# A nanobody against nicotinamide-nucleotide amidase

The target was nicotinamide-nucleotide amidase from *Weissella soli*.

Target sequence: MATVSEVGELLIQKQQTITSAESLTAGLFASTLAEVSGISAALKGAFVTYSPEMKEALIGVPHILIQRHGVVSAQVAEAMARGAKYQTKADWAVSFTGVAGPDELEGQPAGTVFIAIIDDHDEVHIAQGHFAGNRQVVRQQSVQQALDELTNLLSKN

Starting nanobody, numbered sequentially rather than by an antibody scheme: QWQLVESGGGLVQAGGSLRLSCTASGFKVRLFWTGWYRQTAGNEREWVAFILQAGGEDYADSVKGRFTISRDNAKNTVYLQMNSLKPEDTAVYYCATDGGPVPGGGFYWGQGTPVTVSS

This is the structural model for those sequences.
């Protein structure tokens, strides 16, 4: 499992910046990154877009994507990361949208999470998690999966 | 600055076909979603189709099976192929993209290209 220090140090070493758009994680990804000494060189800021309306208003997620696909979708995850990247001019963007539970949402069971990463070449990478556990575990595992994916992408370049 | 320019509209008989083009400048169409909308006099713009960066497509129910969206990255252009046209398809057609420079500020829009379908 990747550590947040590995991700933060790679970004700082590469002189690259990162942002996030967080629904169910509600800022946990950005907060986790903030544990890294020197992270102000890389962390541009983050958006907490907890409601569908805030996904539209804060980072420009198109209304039609939410209407057609729901917020628990690869399509909305991609648009969230794109909006955050555009607003902050960061090199990397990560988004989280899904169902922390205990109830389902949009016919999706609790623990269903879409994670989008837009890399420094503007290519999109989508992951889907199916996490067991309570709300806090689902949020923590979502952040951990993003750290693992980021380490893989940052190490290849 | 980002710009979108539509072309290919005109007058066509019912049952006919047209291909609309939306050429972008200032950004690469392969990196953003692009959508087509249409507007009749006195009404709000209605969504017709979109294509996502990852290549997924979706269509309004009223055009599904008749319209096809596609993208040519080398020409930085998105197309709307409109077949089996009906008088109800008469509208000004707009392309739009969400590079969203302002939250809630909406899309970058082209100027529109009018399509008239005669019976």
């Amino acid at each position: 499992m990747a550590t947040v220090s590995e991700v933060g140090e790679l970004l700082i070493q590469k002189q690259q910046t990162i942002t996030s758009a967080e629904s169910l994680t509600a800022g946990l990804f950005a907060s986790t990154l903030a544990e890294v000494s020197g992270i102000s060189a890389a962390l541009k800021g983050a958006f907490v877009t907890y409601s569908p309306e805030m996904k539209e208003a804060l980072i420009g997620v198109p209304h039609i994507l939410i209407q057609r696909h729901g917020v628990v979708s690869a399509q909305v995850a991609e648009a969230m990361a794109r909006g955050a990247k555009y607003q902050t001019k960061a090199d990397w963007a990560v988004s989280f949208t899904g169902v922390a539970g205990p109830d389902e949402l949009e016919g999706q069971p609790a623990g269903t999470v879409f994670i989008a990463i837009i890399d420094d070449h503007d290519e999109v990478h989508i992951a889907q998690g199916h996490f067991a556990g309570n709300r806090q575990v689902v949020r923590q595992q979502s952040v951990q999966q993003a750290l693992d994916e980021l380490t893989n992408l940052l190490s290849k370049n | 600055q980002w710009q979108l320019v539509e072309s290919g509209g005109g007058l066509v008989q019912a049952g006919g076909s047209l291909r609309l083009s939306c050429t972008a400048s200032g950004f690469k169409v392969r990196l953003f979603w692009t959508g087509w909308y249409r507007q009749t006099a006195g009404n709000e713009r209605e969504w017709v189709a979109f294509i996502l960066q990852a290549g997924g497509e979706d269509y309004a129910d009223s055009v599904k099976g008749r319209f096809t969206i596609s993208r040519d990255n080398a020409k930085n252009t998105v197309y709307l192929q409109m077949n089996s046209l009906k008088p109800e398809d008469t509208a000004v057609y707009y392309c739009a993209t969400d590079g969203g420079p302002v939250p809630g500020g909406g899309f970058y829009w082209g100027q529109g290209t009018p399509v008239t379908v005669s019976s």

All structures and outcomes here were predicted computationally, and none was tested by experiment.

## The binder's CDR loops

The first variant, D98P in CDR3, was a poorer predicted binder than the starting design. Neither could be placed reliably on the target, so no contacts explained the difference.

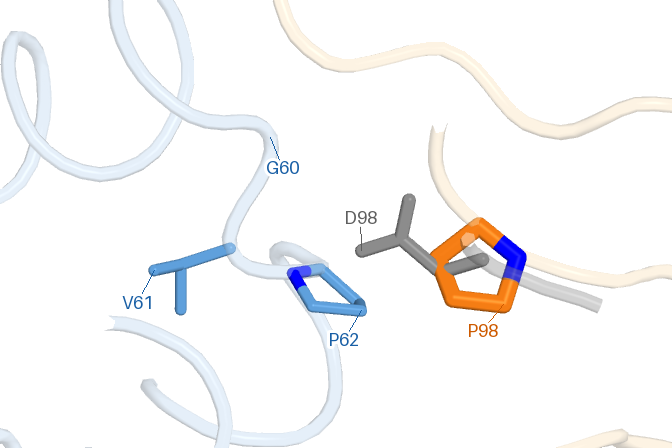
D98P near target Gly60, Val61 and Pro62, with the old side chain in gray, the new one in orange and target residues in blue. Only one of the repeated predictions is pictured each time, with dashes for its possible hydrogen bonds; the discussion ignores those that don't recur across predictions.

Combining R30A and W33K in CDR1 with L52W in CDR2 lowered predicted affinity. The edits moved both a positive charge and a large ring, but the binding mode remained undefined, and the starting design was retained.

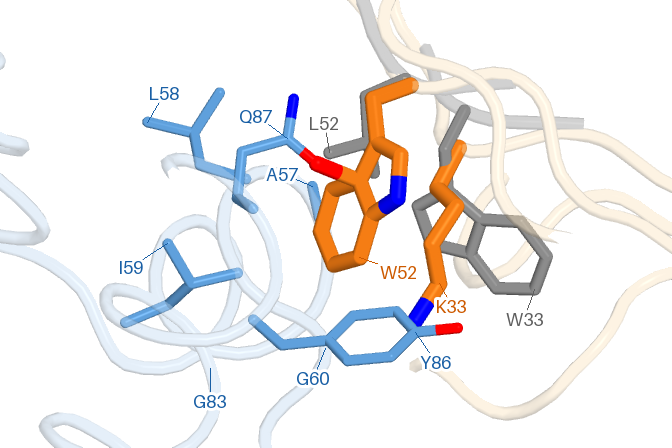
L52W and W33K, with the old binder laid onto the new pose, near target residues including Gly60, Tyr86 and Gln87.

With G99V in CDR3, predicted affinity rose sharply. The nanobody now had a defined position on the target, although its Val99 made no consistent contact there. Valine allows fewer backbone conformations than glycine, so it may have acted indirectly by shaping the loop. This became the best design so far.

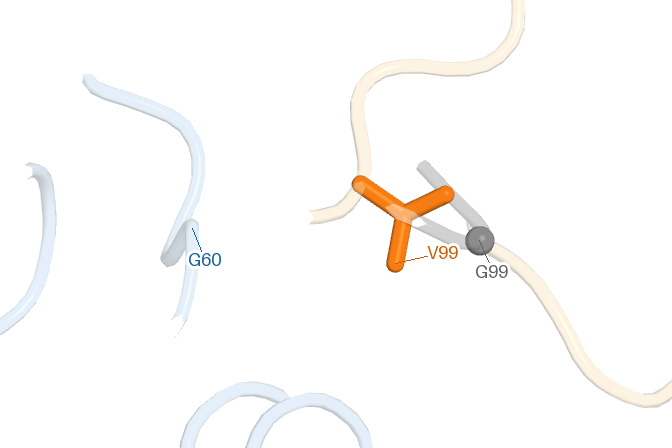
G99V, shown with target Gly60.

## CDR2 and CDR3 at the target surface

The CDR2 edits F50D and A54S were together predicted to impair binding severely. Binder Phe50 had rested against target Ile64, while binder Ala54 had touched target Val124 and Ile126 and hydrogen-bonded through its backbone to Glu78. The variant had no reliable placement and was dropped. Putting a carboxylate beside an isoleucine was a plausible cause, though neither edit was tried alone.

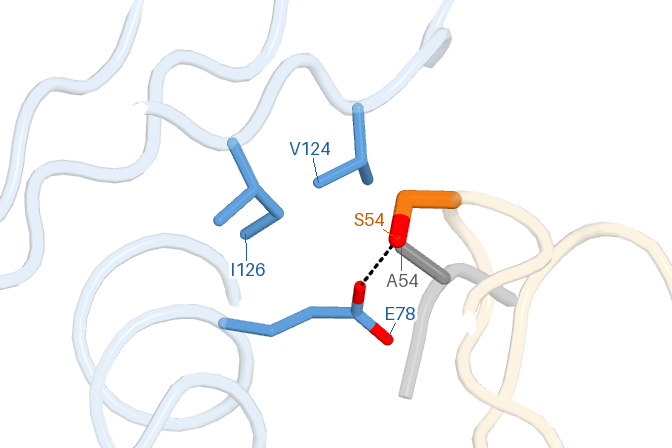
A54S beside target Glu78, Val124 and Ile126.

D98S in CDR3 gave a poorer predicted binder. Binder Asp98 had only grazed target Gly60 and Pro62, whereas serine hydrogen-bonded to the Gly60 backbone, and binder Pro101 reached target Leu58. However, binder Arg30 and Gln53 lost their hydrogen bonds to the backbones of target His121 and Val124, and binder Ala54 left Val124. These losses apparently outweighed the local gains.

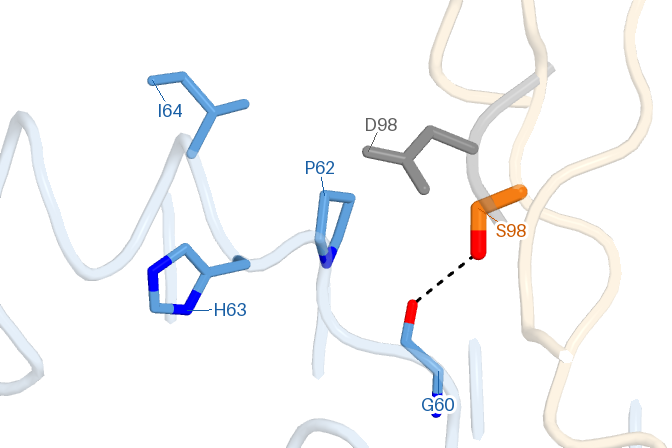
D98S with target Gly60, Pro62, His63 and Ile64.

When L31Y in CDR1 was paired with D98M, predicted affinity fell. Binder Tyr31 preserved leucine's backbone hydrogen bond to target Arg82 and its contact with Asp122. Binder Met98 lay against target Gly60, and binder Phe32 and Gln53 gained contacts with target Arg82. Yet the bonds to the target's His121 and Val124 backbones again disappeared, and binder Ala54 lost target Ile126, suggesting a less favorable fit along that edge. Neither variant at position 98 replaced the G99V design.

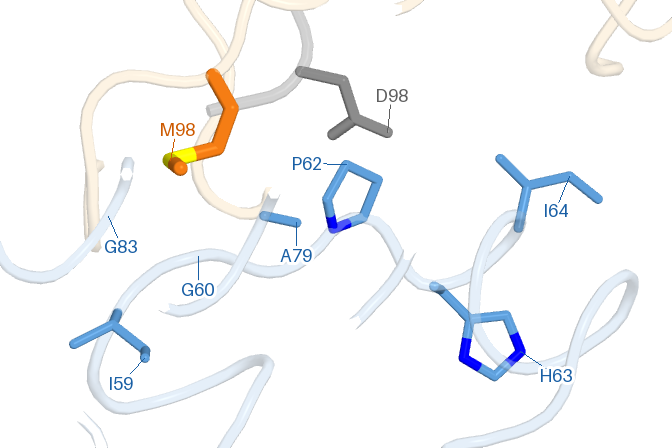
D98M among target residues including Gly60, Pro62 and Ile64.

## CDR1, CDR2 and the target's charged residues

On its own, L31R made a far poorer predicted binder. Binder Leu31 had sat against target Asp122 with its backbone bonded to Arg82, but with arginine the complex could no longer be modelled with confidence. Since the bulky tyrosine had preserved those contacts, repulsion from target Arg82 seemed a likelier cause than size.

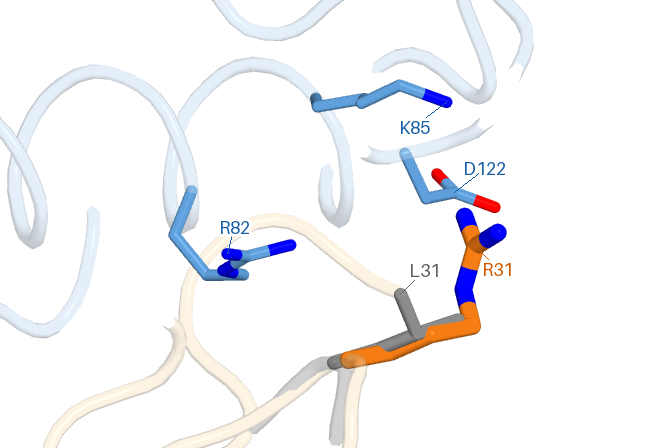
L31R laid onto the earlier design's pose, beside target Arg82, Lys85 and Asp122.

W33D in CDR1 and D58Y in CDR2 brought a steep fall in predicted affinity. Binder Trp33 had covered target Pro62 and Leu65, and binder Asp58 had formed a salt bridge with target Arg68 and a hydrogen bond with His69. No dependable binding mode remained. Either edit could have been harmful, as one put charge on a nonpolar patch and the other broke an ion pair.

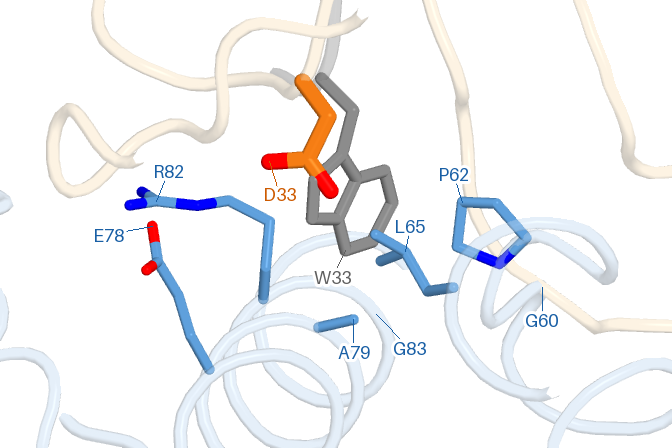
W33D laid onto the earlier design's pose, near target residues including Pro62, Leu65 and Glu78.

D58Y alone was also predicted to impair binding greatly. It was enough to leave the nanobody without a reliable position, so the separate cost of W33D stayed unknown. A short, negative side chain probably suited target Arg68 and His69 in a way that a large, neutral ring could not.

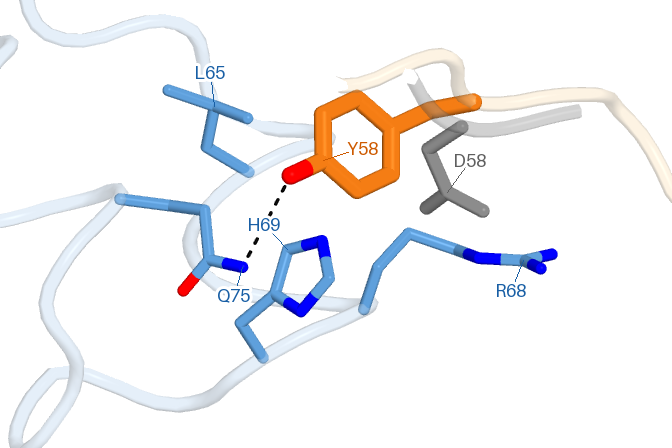
D58Y with target Leu65, Arg68, His69 and Gln75.

The variant carrying R30Y in CDR1 and L52F in CDR2 was a much poorer predicted binder. Binder Arg30 had made a salt bridge with target Glu123 and hydrogen bonds to the His121 and Asp122 backbones. Binder Leu52 had fitted against target Leu65, Gln75 and Glu78. Placement became uncertain, perhaps through the lost charge, crowding by phenylalanine, or both. G99V remained the only edit carried forward.

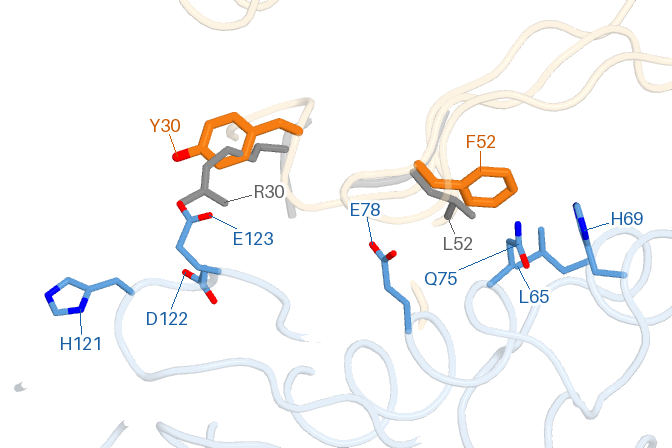
L52F and R30Y with target residues including Leu65, Gln75, Glu78 and Glu123.

## Around the target helix bearing Glu78 and Tyr86

F32W in CDR1 and A54K in CDR2 were together predicted to improve binding. Binder Phe32 had touched target Tyr86, and the larger tryptophan spanned both Tyr86 and Arg82. Binder Lys54 kept the backbone bond to target Glu78 and the packing against Val124 and Ile126, while binder Arg30 lost its bond to target His121. The broader ring may have helped, as may a positive charge near target Glu78, but their effects were not separated. Both edits were kept.

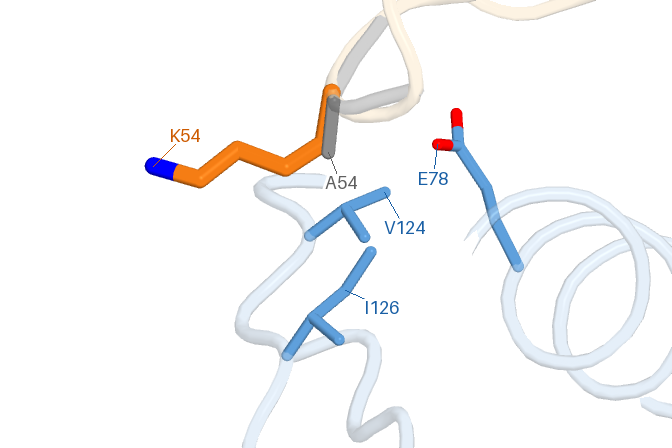
A54K beside target Glu78, Val124 and Ile126.

G55S in CDR2 raised predicted affinity further. Binder Gly55 had made backbone hydrogen bonds to target Gln75 and Glu78. Serine kept the one to Glu78, packed against Gln75, and added hydrogen bonds to Glu78 and the backbone of target Ala74. Nearby, binder Gln53 exchanged its bond to the target's Val124 backbone for one to Arg82. A small hydroxyl side chain seemed well matched to these polar partners, and the edit joined the best design so far.

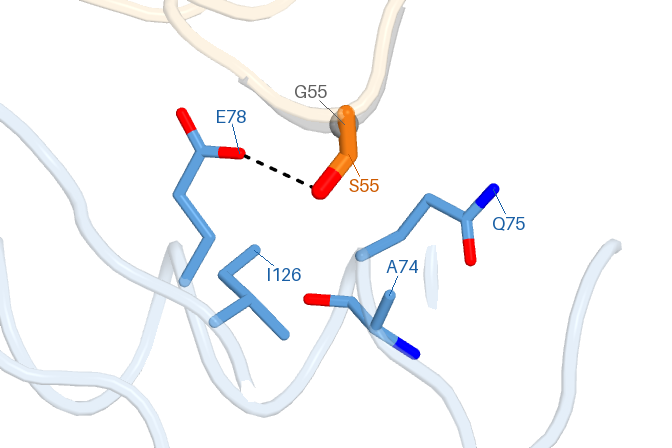
G55S with target Ala74, Gln75, Glu78 and Ile126.

## The target surface around Pro62

Made together, W33F in CDR1 and D98S and G100A in CDR3 gave a better predicted binder. Binder Phe33 retained tryptophan's contacts with target Pro62, Ile64 and Leu65, and binder Ser98 touched Pro62 as aspartate had. Binder Ala100 reached target Tyr86, whereas glycine had lacked a steady partner. Elsewhere, binder Asp61 gained a salt bridge with target Arg68, binder Ser55 and Phe107 met target Ala74 and Pro62 respectively, and binder Leu52 lost target Glu78.

All three edits were carried forward, with none individually credited. D98S had been unfavorable alone in an earlier design, so either its effect depended on context or its companions outweighed it.

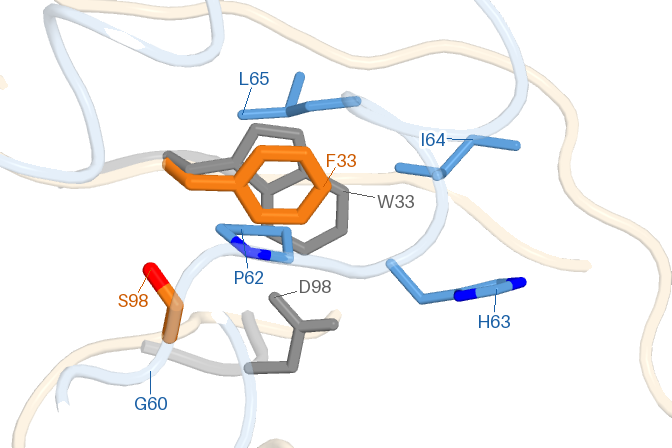
W33F and D98S with target Gly60, Pro62, His63, Ile64 and Leu65.

G105Y in CDR3 left predicted affinity essentially unchanged. Binder Gly105 had only brushed target Glu56, and tyrosine found no lasting contact, although binder Trp2 now touched target Tyr86. The position appeared to be peripheral, and the edit was not kept.

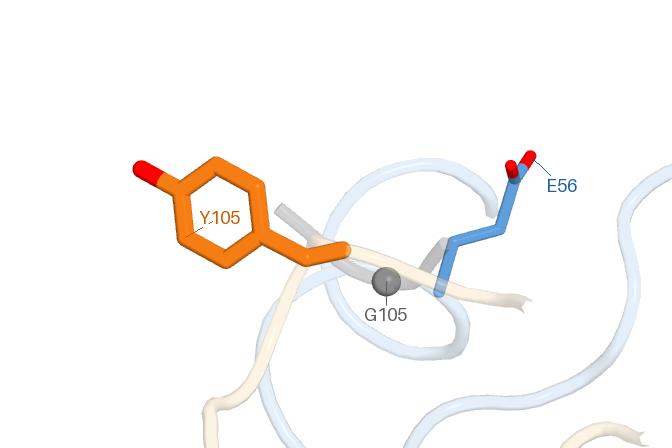
G105Y, shown with target Glu56.

## CDR2 and the target strand

The CDR2 pair Q53G and Y59W was predicted to impair binding. Binder Gly53 retained the backbone bond to target Glu78, but lost glutamine's hydrogen bonds to target Arg82 and the Asp122 backbone, along with its packing against Val124. Binder Trp59 made the same backbone bond to target Arg68 as tyrosine had. Binder Lys54 lost target Ile126, while binder Trp2 and Ser98 gained contacts with target Tyr86 and Gly60 respectively. Removing the glutamine side chain looked the likelier cause, though it was not tested separately, and both edits were discarded.

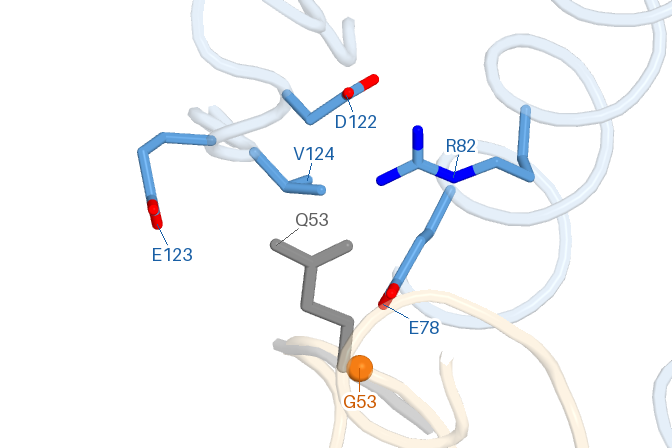
Q53G with target Glu78, Arg82, Asp122, Glu123 and Val124.

With L52Y and K54V in CDR2 and S98L in CDR3, predicted affinity fell sharply. Binder Tyr52 kept target Leu65 but lost Gln75. Binder Val54 still touched target Val124 and Ile126 but lacked the backbone bond to Glu78, and binder Leu98 stayed against target Pro62. Binder Phe33 traded target Ile64 for Glu78 and Ala79, while binder Leu31 and Phe50 lost their packing against target Arg82 and Leu65 respectively. The larger or branched side chains may have shifted the whole fit, but no single edit could be blamed.

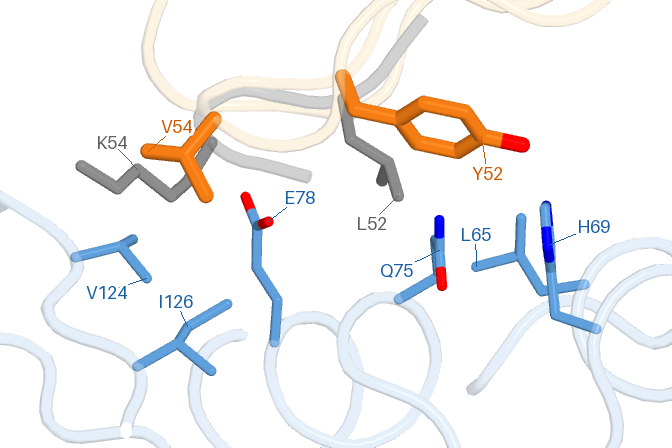
K54V and L52Y with target residues including Leu65, Gln75, Glu78, Val124 and Ile126.

## The whole interface

The best design overall carried F32W, W33F, A54K, G55S, D98S, G99V and G100A. It was a far better predicted binder than the starting nanobody, with a confidently modelled interface.

Final sequence: QWQLVESGGGLVQAGGSLRLSCTASGFKVRLWFTGWYRQTAGNEREWVAFILQKSGEDYADSVKGRFTISRDNAKNTVYLQMNSLKPEDTAVYYCATSVAPVPGGGFYWGQGTPVTVSS

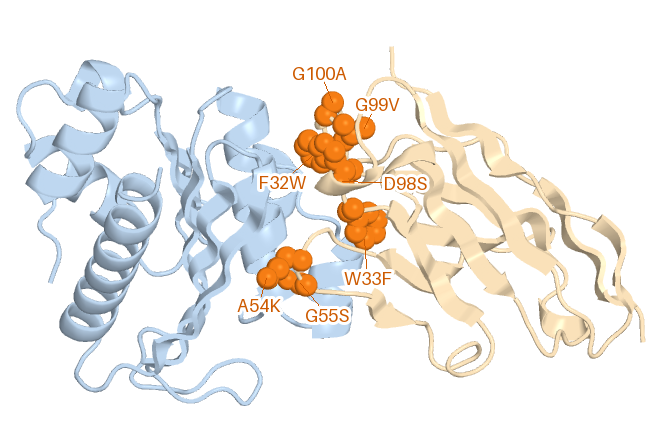
The final complex, with the target in pale blue, the binder in pale orange and side chains that differ from the start as orange spheres.

The predictions favored a binder that covered the target's nonpolar Pro62, Ile64 and Leu65 with aromatic side chains at positions 33, 47, 50 and 107 and a leucine at 52. Binder Trp32, Ala100 and Pro101 added packing around target Tyr86. Along CDR2, the backbone of positions 53 to 55 held target Glu78, supported by glutamine at 53 and a small hydroxyl at 55, while binder Lys54 lay against target Val124 and Ile126. Complementary charges flanked these contacts, with binder Asp58 and Asp61 facing target Arg68 and binder Arg30 facing target Glu123. Valine was strongly favored over glycine at binder position 99, probably for loop shape.

The clearest things to avoid in the binder were arginine at 31 and tyrosine in place of Asp58. Evidence from combined edits also weighed, less certainly, against acidic residues at 33 or 50, aromatic rings at 52, and removal of the Arg30 or Gln53 side chain. Extra contacts at position 98 brought no predicted benefit when hydrogen bonds to the target's backbone were lost elsewhere.